Q: The target is phosphoglycerate mutase from Pseudomonadota, possibly a single domain of it.

Target sequence: MDLILWRHAEAEPGEPDRGRRLTSKGLKQAERIAAWLESRLPDTTRILVSPADRAQQTALALGRKFRTVDELAPGMGVAALLAAAGWPDSREPVLVVGHQPTLGEAAALLLSGEAASWPVKKGALWWLSTRTRGGTTVVTLKVAIGPDLV

Starting binder sequence: SETMEELFKREYPKATGSQQFIYLTVYNAYRKSESKAENTSSKAKKRKYRKAMRKLYQMNKELAELYQ

The two are predicted to dock like this:
């Protein structure tokens, strides 16, 4: 199973938190990563997006259908993310658009087997892959990349 | 006050295959933190590992609620 963790791009400060929109820079960050994904993200990918406006705007840069899921809302945790993604059994790749600290905590748990809060920059993505051999599951990092490198 | 082992033993058998994998991943991370807390003389490191244990306990508790 492939799990792609994408942090929403740079957003304006303000209230209500759910309504915070991307900055002009944030829109460009989302577009750069979306362009990088276009030739690399399989067409069968299940795309799950936080209900927060900044995550919705980030995902819209892909130009693909996606599902809004409350499990990825701000303040939700790693358990909700993994359950929504169907980790580790999804046949299709899963792309989640969400928030810190949850994305970095998920990456740390899955890659290291330990609890930690790894930094994931605004607009950046971390692409995880898993394989099961002899009942043992191995998680690898295919790529971690930010909008300033694409 | 339920322990992590009691929580795991109660919920793991009820879960599906993928749910069981997540429970086991979190439980194993908890046991690693527990072992590290026991094997260090650093008070600061013990606090760090015990904080990790509390987060992992809460994670399995949340999973149990989500899988109902």
């Amino acid at each position: 199973m492939d799990l792609i963790l994408w942090r929403h791009a740079e957003a304006e400060p303000g209230e209500p938190d759910r309504g915070r929109r991307l900055t002009s820079k944030g829109l460009k960050q989302a577009e750069r990563i979306a362009a990088w994904l276009e030739s690399r993200l399989p067409d069968t990918t299940r795309i799950l997006v936080s209900p927060a406006d900044r995550a919705q705007q980030t995902a819209l840069a892909l130009g693909r259908k996606f599902r809004t899921v409350d499990e990825l809302a701000p303040g939700m945790g790693v358990a909700a993310l993994l359950a929504a993604a169907g980790w580790p059994d999804s046949r299709e790749p899963v792309l989640v658009v969400g928030h810190q600290p949850t994305l970095g905590e998920a990456a740390a748990l899955l890659l290291s087997g330990e609890a930690a809060s790894w930094p994931v920059k605004k607009g950046a993505l971390w692409w995880l892959s898993t394989r099961t051999r002899g009942g043992t599951t191995v998680v690898t990092l295919k790529v971690a990349i930010g909008p300033d490198l694409v | 006050s339920e322990t992590m082992e009691e929580l795991f033993k109660r919920e793991y058998p009820k879960a599906t295959g993928s749910q069981q994998f997540i429970y086991l991943t979190v439980y194993n991370a908890y046991r690693k933190s527990e072992s590290k807390a026991e094997n260090t003389s650093s008070k600061a490191k013990k606090r760090k590992y015990r904080k990790a244990m509390r987060k992992l306990y809460q994670m399995n508790k949340e999973l149990a609620e989500l899988y109902q």

A: Every structure and binding outcome here is a computational prediction, not a measurement.

Q: How does the binder mutant I22W fare in the predictions compared with the starting design?

A: It fares far worse. The binder's I22, in its second helix, rests against target L82 and W87. With tryptophan there, no reliable bound arrangement emerges, which suggests the double ring is too bulky for the space. The starting design remains the incumbent, the best so far.

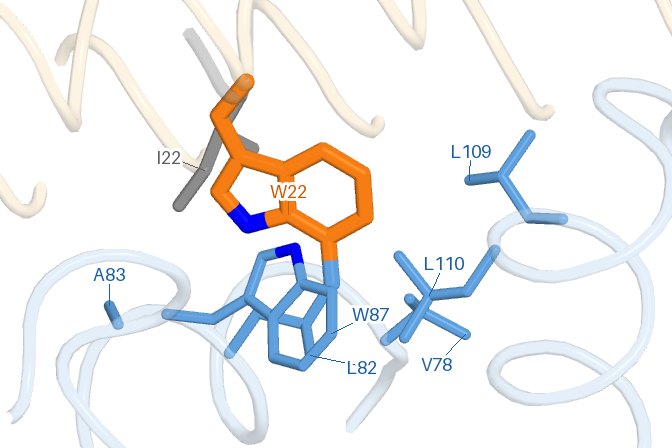
I22W near target L82, W87 and L109, with the old side chain in gray, the new one in orange and target residues in blue. Here and below, any dashes link polar atoms that lie close in one sampled model; the discussion ignores those that don't recur across predictions.

Q: What would you expect from K32L+A52Q?

A: Expect roughly unchanged binding. In the second helix, K32 only grazes target S112, G113 and E114, while leucine settles against E114. In the third, A52 hardly reaches target A115, while glutamine lies against it and hydrogen-bonds to its backbone. These added contacts bring no net gain, and neither mutation is kept.

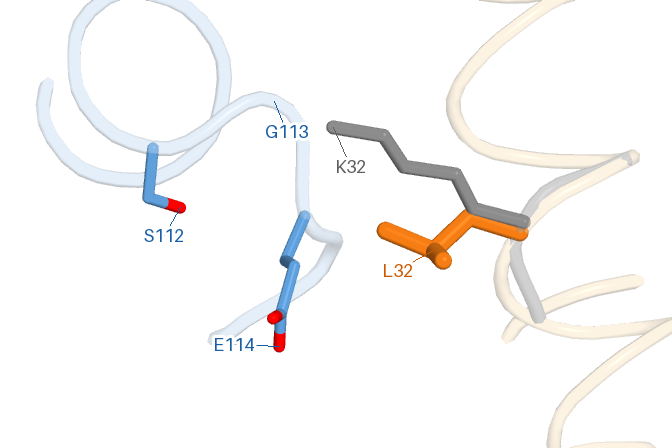
K32L beside target S112, G113 and E114.

Q: Is I22E+Y67F a predicted improvement or a regression?

A: A regression. Glutamate still touches target L82 and W87, but placing a charge against these hydrophobic side chains is probably costly. Near the binder's end, Y67 rests on target A83, which phenylalanine scarcely reaches. Binder M59 also loses target A79. Either mutation could be responsible, and both are dropped.

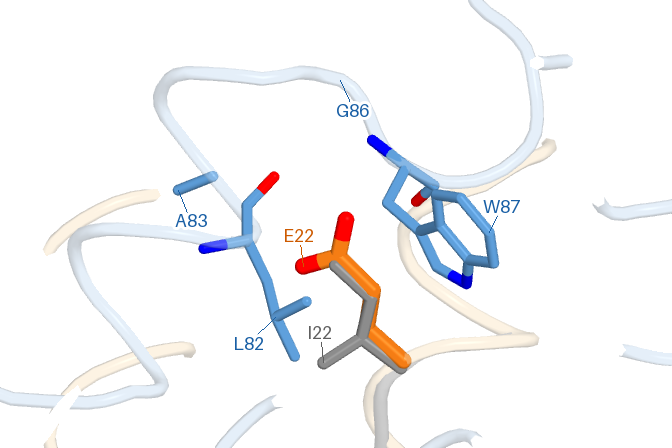
I22E with target L82, A83 and W87.

Q: Is I22F predicted to improve on the incumbent?

A: No, it is a step backward. Phenylalanine keeps isoleucine's contacts with target L82 and W87. Binder S18 gains target P88 but loses its backbone hydrogen bond to D89, while binder L66 and Y67 come away from target A80 and A83. The ring may be nudging the helices out of place, so I22 stays.

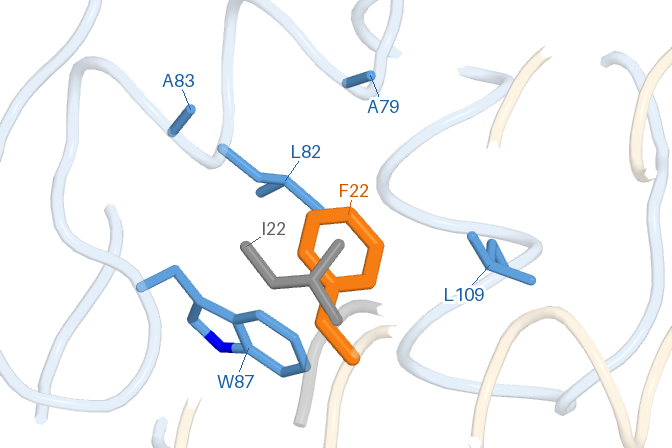
I22F with target L82, A83, W87 and L109.

Q: Does T25I improve or worsen predicted binding?

A: It improves it. In the second helix, T25 touches target L109, whereas isoleucine reaches both L109 and W87. Replacing a hydroxyl with hydrocarbon plausibly suits this greasy patch. Binder S18 and I22 also gain target P88, and L66 gains target A83. Binder F21 loses P88, and S18 loses its packing and backbone hydrogen bond with target D89. This mutant becomes the incumbent.

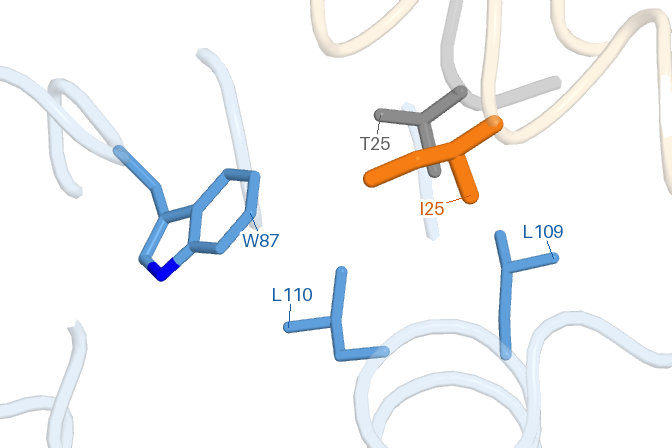
T25I with target W87, L109 and L110.

Q: Is K32R expected to bind the target worse?

A: Yes, worse. In the incumbent, K32 lies against target E114. Arginine trades that for a hydrogen bond to the backbone of target G113. The charge is the same, so the lost packing may matter, and an exposed hydrogen bond competes with water and often earns little. K32 stays.

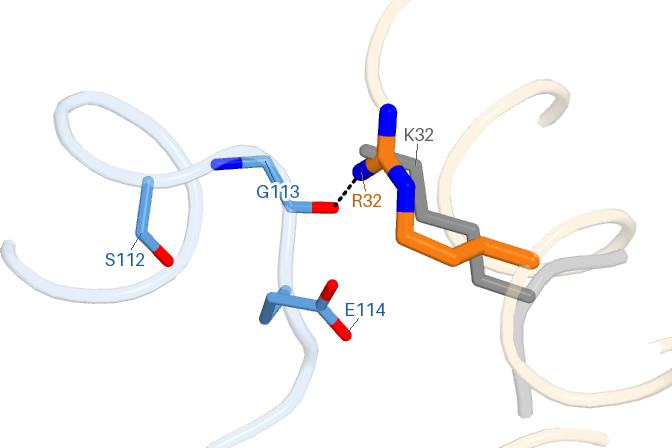
K32R beside target S112, G113 and E114.

Q: How does S18Y compare with the incumbent in the predictions?

A: It fares far worse. Early in the second helix, S18 sits against target P88 and still makes a hydrogen bond to D89. With tyrosine, the binder finds no dependable placement. A large ring probably crowds this target loop, and the mutation is discarded.

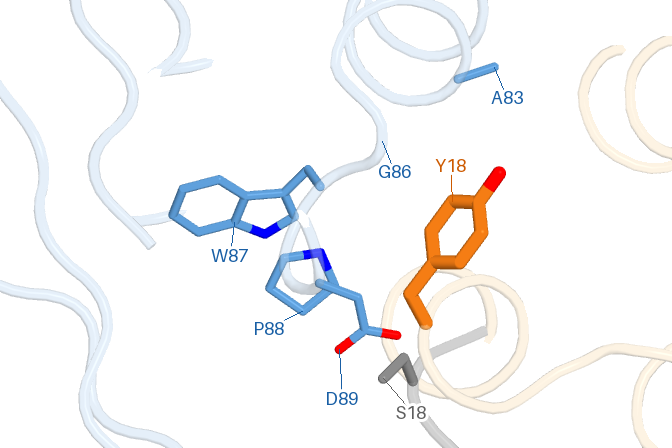
S18Y near target W87, P88 and D89.

Q: What would you expect if I25T+R31K were applied?

A: Expect weaker binding, likely. Threonine keeps target L109 but loses W87, and position 31 has no consistent target contact as arginine or lysine. Binder F21, I22 and K32 lose target W87, P88 and E114 respectively, although S18 regains D89 and F21 regains P88. Since T25I helped on its own, undoing it is the likelier cause. The incumbent stands.

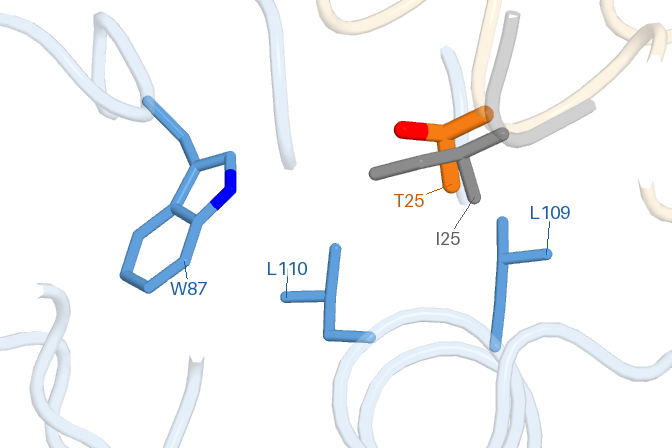
I25T with target W87, L109 and L110.

Q: Is K36N+E62R an improvement or a regression in predicted binding?

A: A regression. K36, in the second helix, forms a salt bridge with target E114, while the shorter, neutral asparagine makes no lasting contact. Binder K32 takes over the bridge. In the third helix, arginine rests on target A79, which E62 only brushes. Losing K36 may be the cost, but the two effects cannot be separated, and neither mutation is kept.

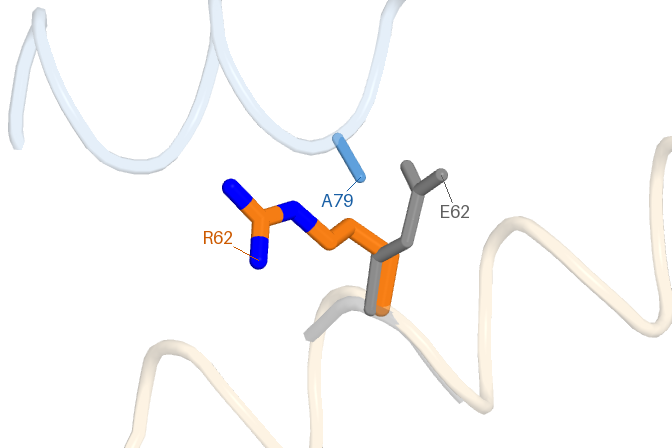
E62R beside target A79.

Q: Is A52K predicted to be an improvement?

A: No, a step backward. Lysine lies against target A115 and hydrogen-bonds to its backbone, where alanine hardly touches. Elsewhere, binder I22 shifts from target P88 to L82, S18 gains packing on target D89, and L66 loses target A83. Glutamine made the same local contacts in a neutral mutant, so they alone do not explain the decline. A52 stays.

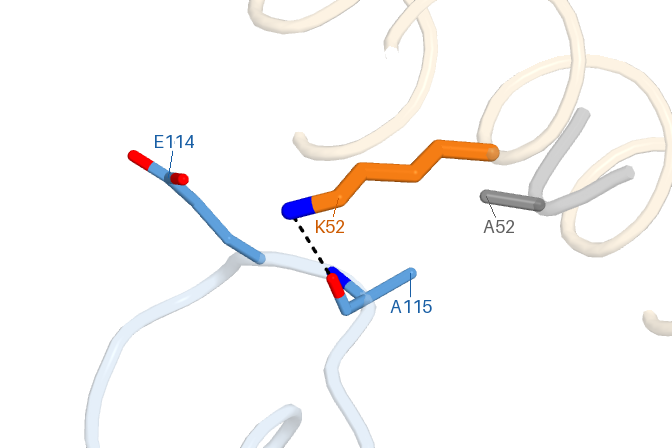
A52K beside target E114 and A115.

Q: Does N60F improve or worsen binding in the predictions?

A: It improves it. Position 60, in the third helix, has no consistent target contact as either asparagine or phenylalanine, so the contacts do not explain the gain. Better packing within the binder is one possibility. The incumbent now carries T25I+N60F.

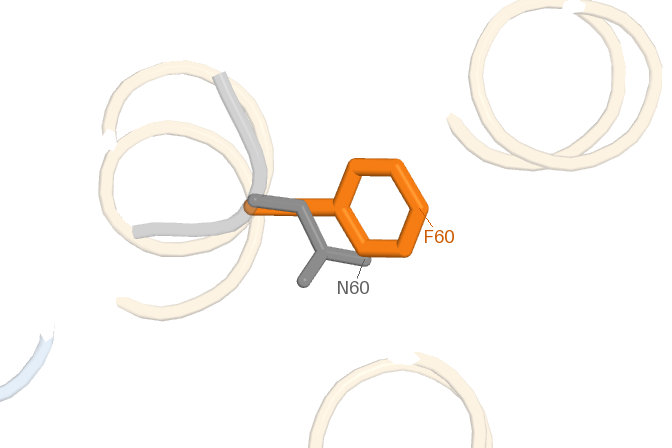
N60F, with no target residue close enough to be drawn.

Q: Is S18F predicted to bind worse?

A: Yes, worse. Phenylalanine spreads over target W87, P88 and D89 but gives up serine's hydrogen bond to D89. Binder F21 and I25 both lose W87, and K32 loses target E114. Binder F21, I22 and Y67 gain target V139, L82 and A83 respectively. As with tyrosine, bulk seems to be the trouble, here disturbing the neighbors' hold on W87. The mutation is dropped.

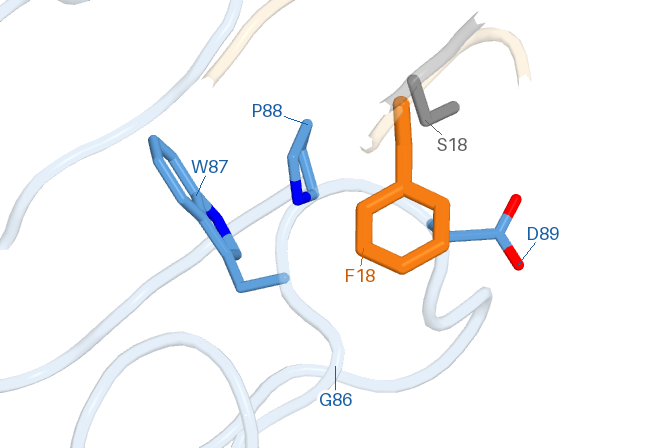
S18F with target W87, P88 and D89.

Q: How does K43E fare in the predictions?

A: About equally. Neither lysine nor glutamate at this third-helix position stays in contact with the target, which probably explains why reversing the charge matters so little. The incumbent is unchanged.

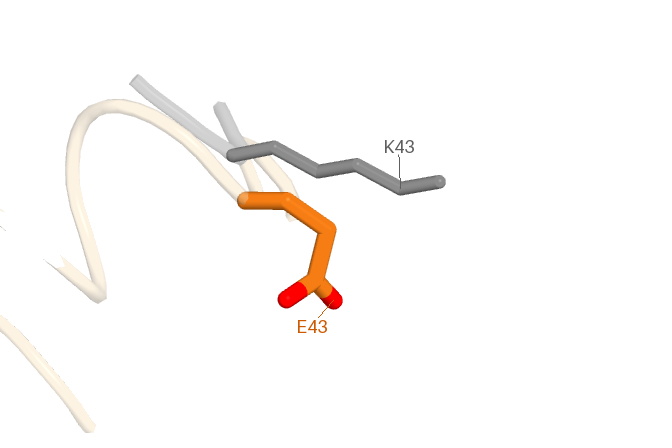
K43E, with no target residue near enough to be drawn.

Q: What would you expect from K36V+L63F?

A: Expect weaker binding. Valine loses the salt bridge to target E114 and makes no regular contact in its place. In the third helix, L63 rests on target A79, and phenylalanine adds L82, but binder M59 loses A79 and L66 loses target A83. The missing charge, crowding by the ring or both could be responsible. Neither mutation is kept.

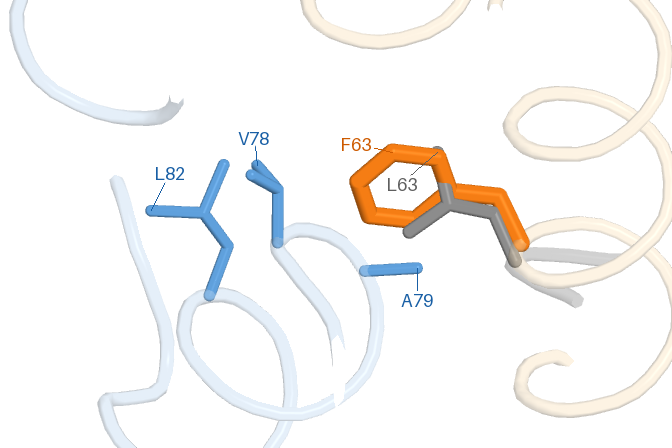
L63F with target V78, A79 and L82.

Q: Is K55G a predicted improvement or a regression?

A: Neither; it performs on par. K55, in the third helix, forms a salt bridge with target E105, which glycine cannot make. That bridge apparently contributes little, as is common for charge pairs exposed to water. The incumbent keeps K55.

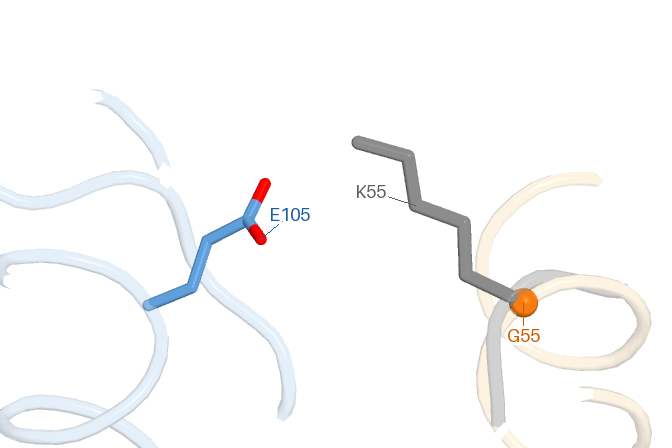
K55G beside target E105.

Q: Is G17P+S18G predicted to improve on the incumbent?

A: Yes, it is an improvement. Position 17 has no lasting target contact as glycine or proline. At position 18, glycine gives up serine's packing on target P88 and hydrogen bond to D89, and only skims both. Binder F21 gains target V139. Proline may stiffen the start of the second helix, and glycine may leave room for the target loop, but neither can be credited alone. Both join the incumbent.

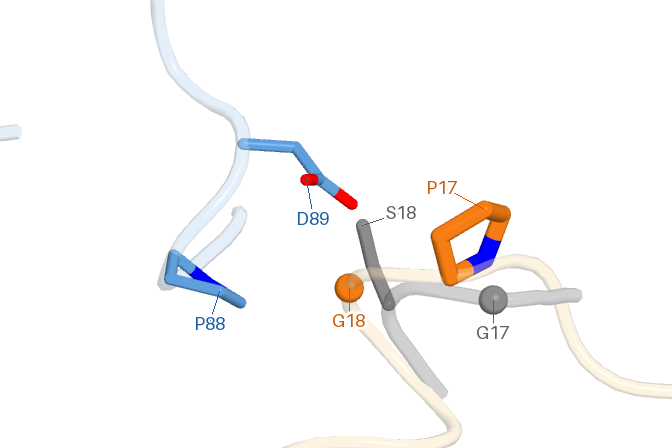
G17P+S18G near target P88 and D89.

Q: Does A29L improve or worsen predicted binding?

A: It worsens it greatly. In the second helix, A29 lightly touches target L109, G113, E114 and A115, and leucine presses against the last three. Binder I22, I25 and K32 lose target P88, W87 and E114 respectively, while T16 gains packing and a hydrogen bond with target D89, and I22 gains L82. The larger side chain probably acts as a wedge that shifts the helix. A29 stays.

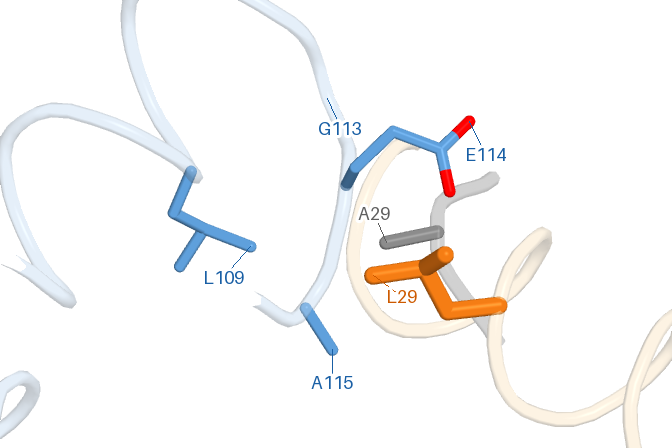
A29L with target L109, G113, E114 and A115.

Q: Which design is best overall?

A: The one carrying G17P+S18G+T25I+N60F. It is predicted to bind far better than the starting design, and its interface is modelled with confidence.

Final binder sequence: SETMEELFKREYPKATPGQQFIYLIVYNAYRKSESKAENTSSKAKKRKYRKAMRKLYQMFKELAELYQ

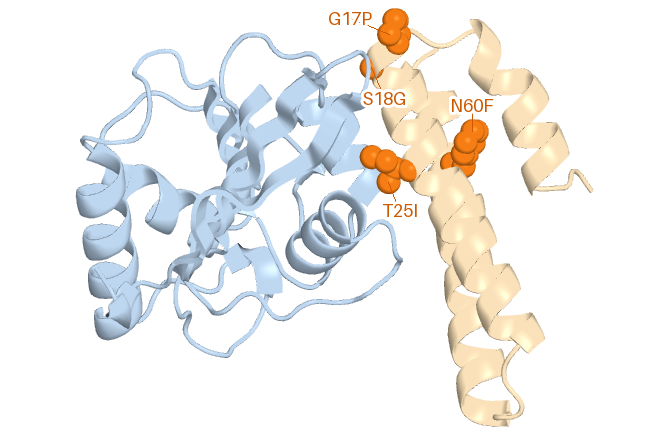
The whole final complex, with the target in pale blue, the binder in pale orange and the side chains that differ from the start as orange spheres.

Q: What does this target want from a binder?

A: The predictions favor a closely fitted hydrophobic face spanning two helices. On the second helix, binder F21, I22 and I25 gather around target W87. F21 also reaches target T137 and V139, I22 reaches P88, and I25 reaches L109. Isoleucine is preferred to an aromatic ring at position 22 and to threonine at 25.

On the third helix, binder M59 covers target V78, A79 and L109, L56 meets A115, L63 meets A79, and L66 meets A79 and A83. All are nonpolar and of moderate size, although none is varied on its own. At the edge, the predictions favor keeping binder K32 and K36 beside target E114, with the caveat that K36 changes only alongside other mutations. The salt bridge from binder K55 to target E105 looks dispensable.

They also favor small residues at binder positions 18 and 29, with proline at 17 accompanying glycine at 18, and phenylalanine at 60 for reasons the contacts leave open. They disfavor aromatic rings at 18 and 22, leucine at 29, arginine at 32, lysine at 52 and possibly a negative charge at 22. Extra contacts alone are no sign of stronger predicted binding, especially when they loosen the hold on target W87.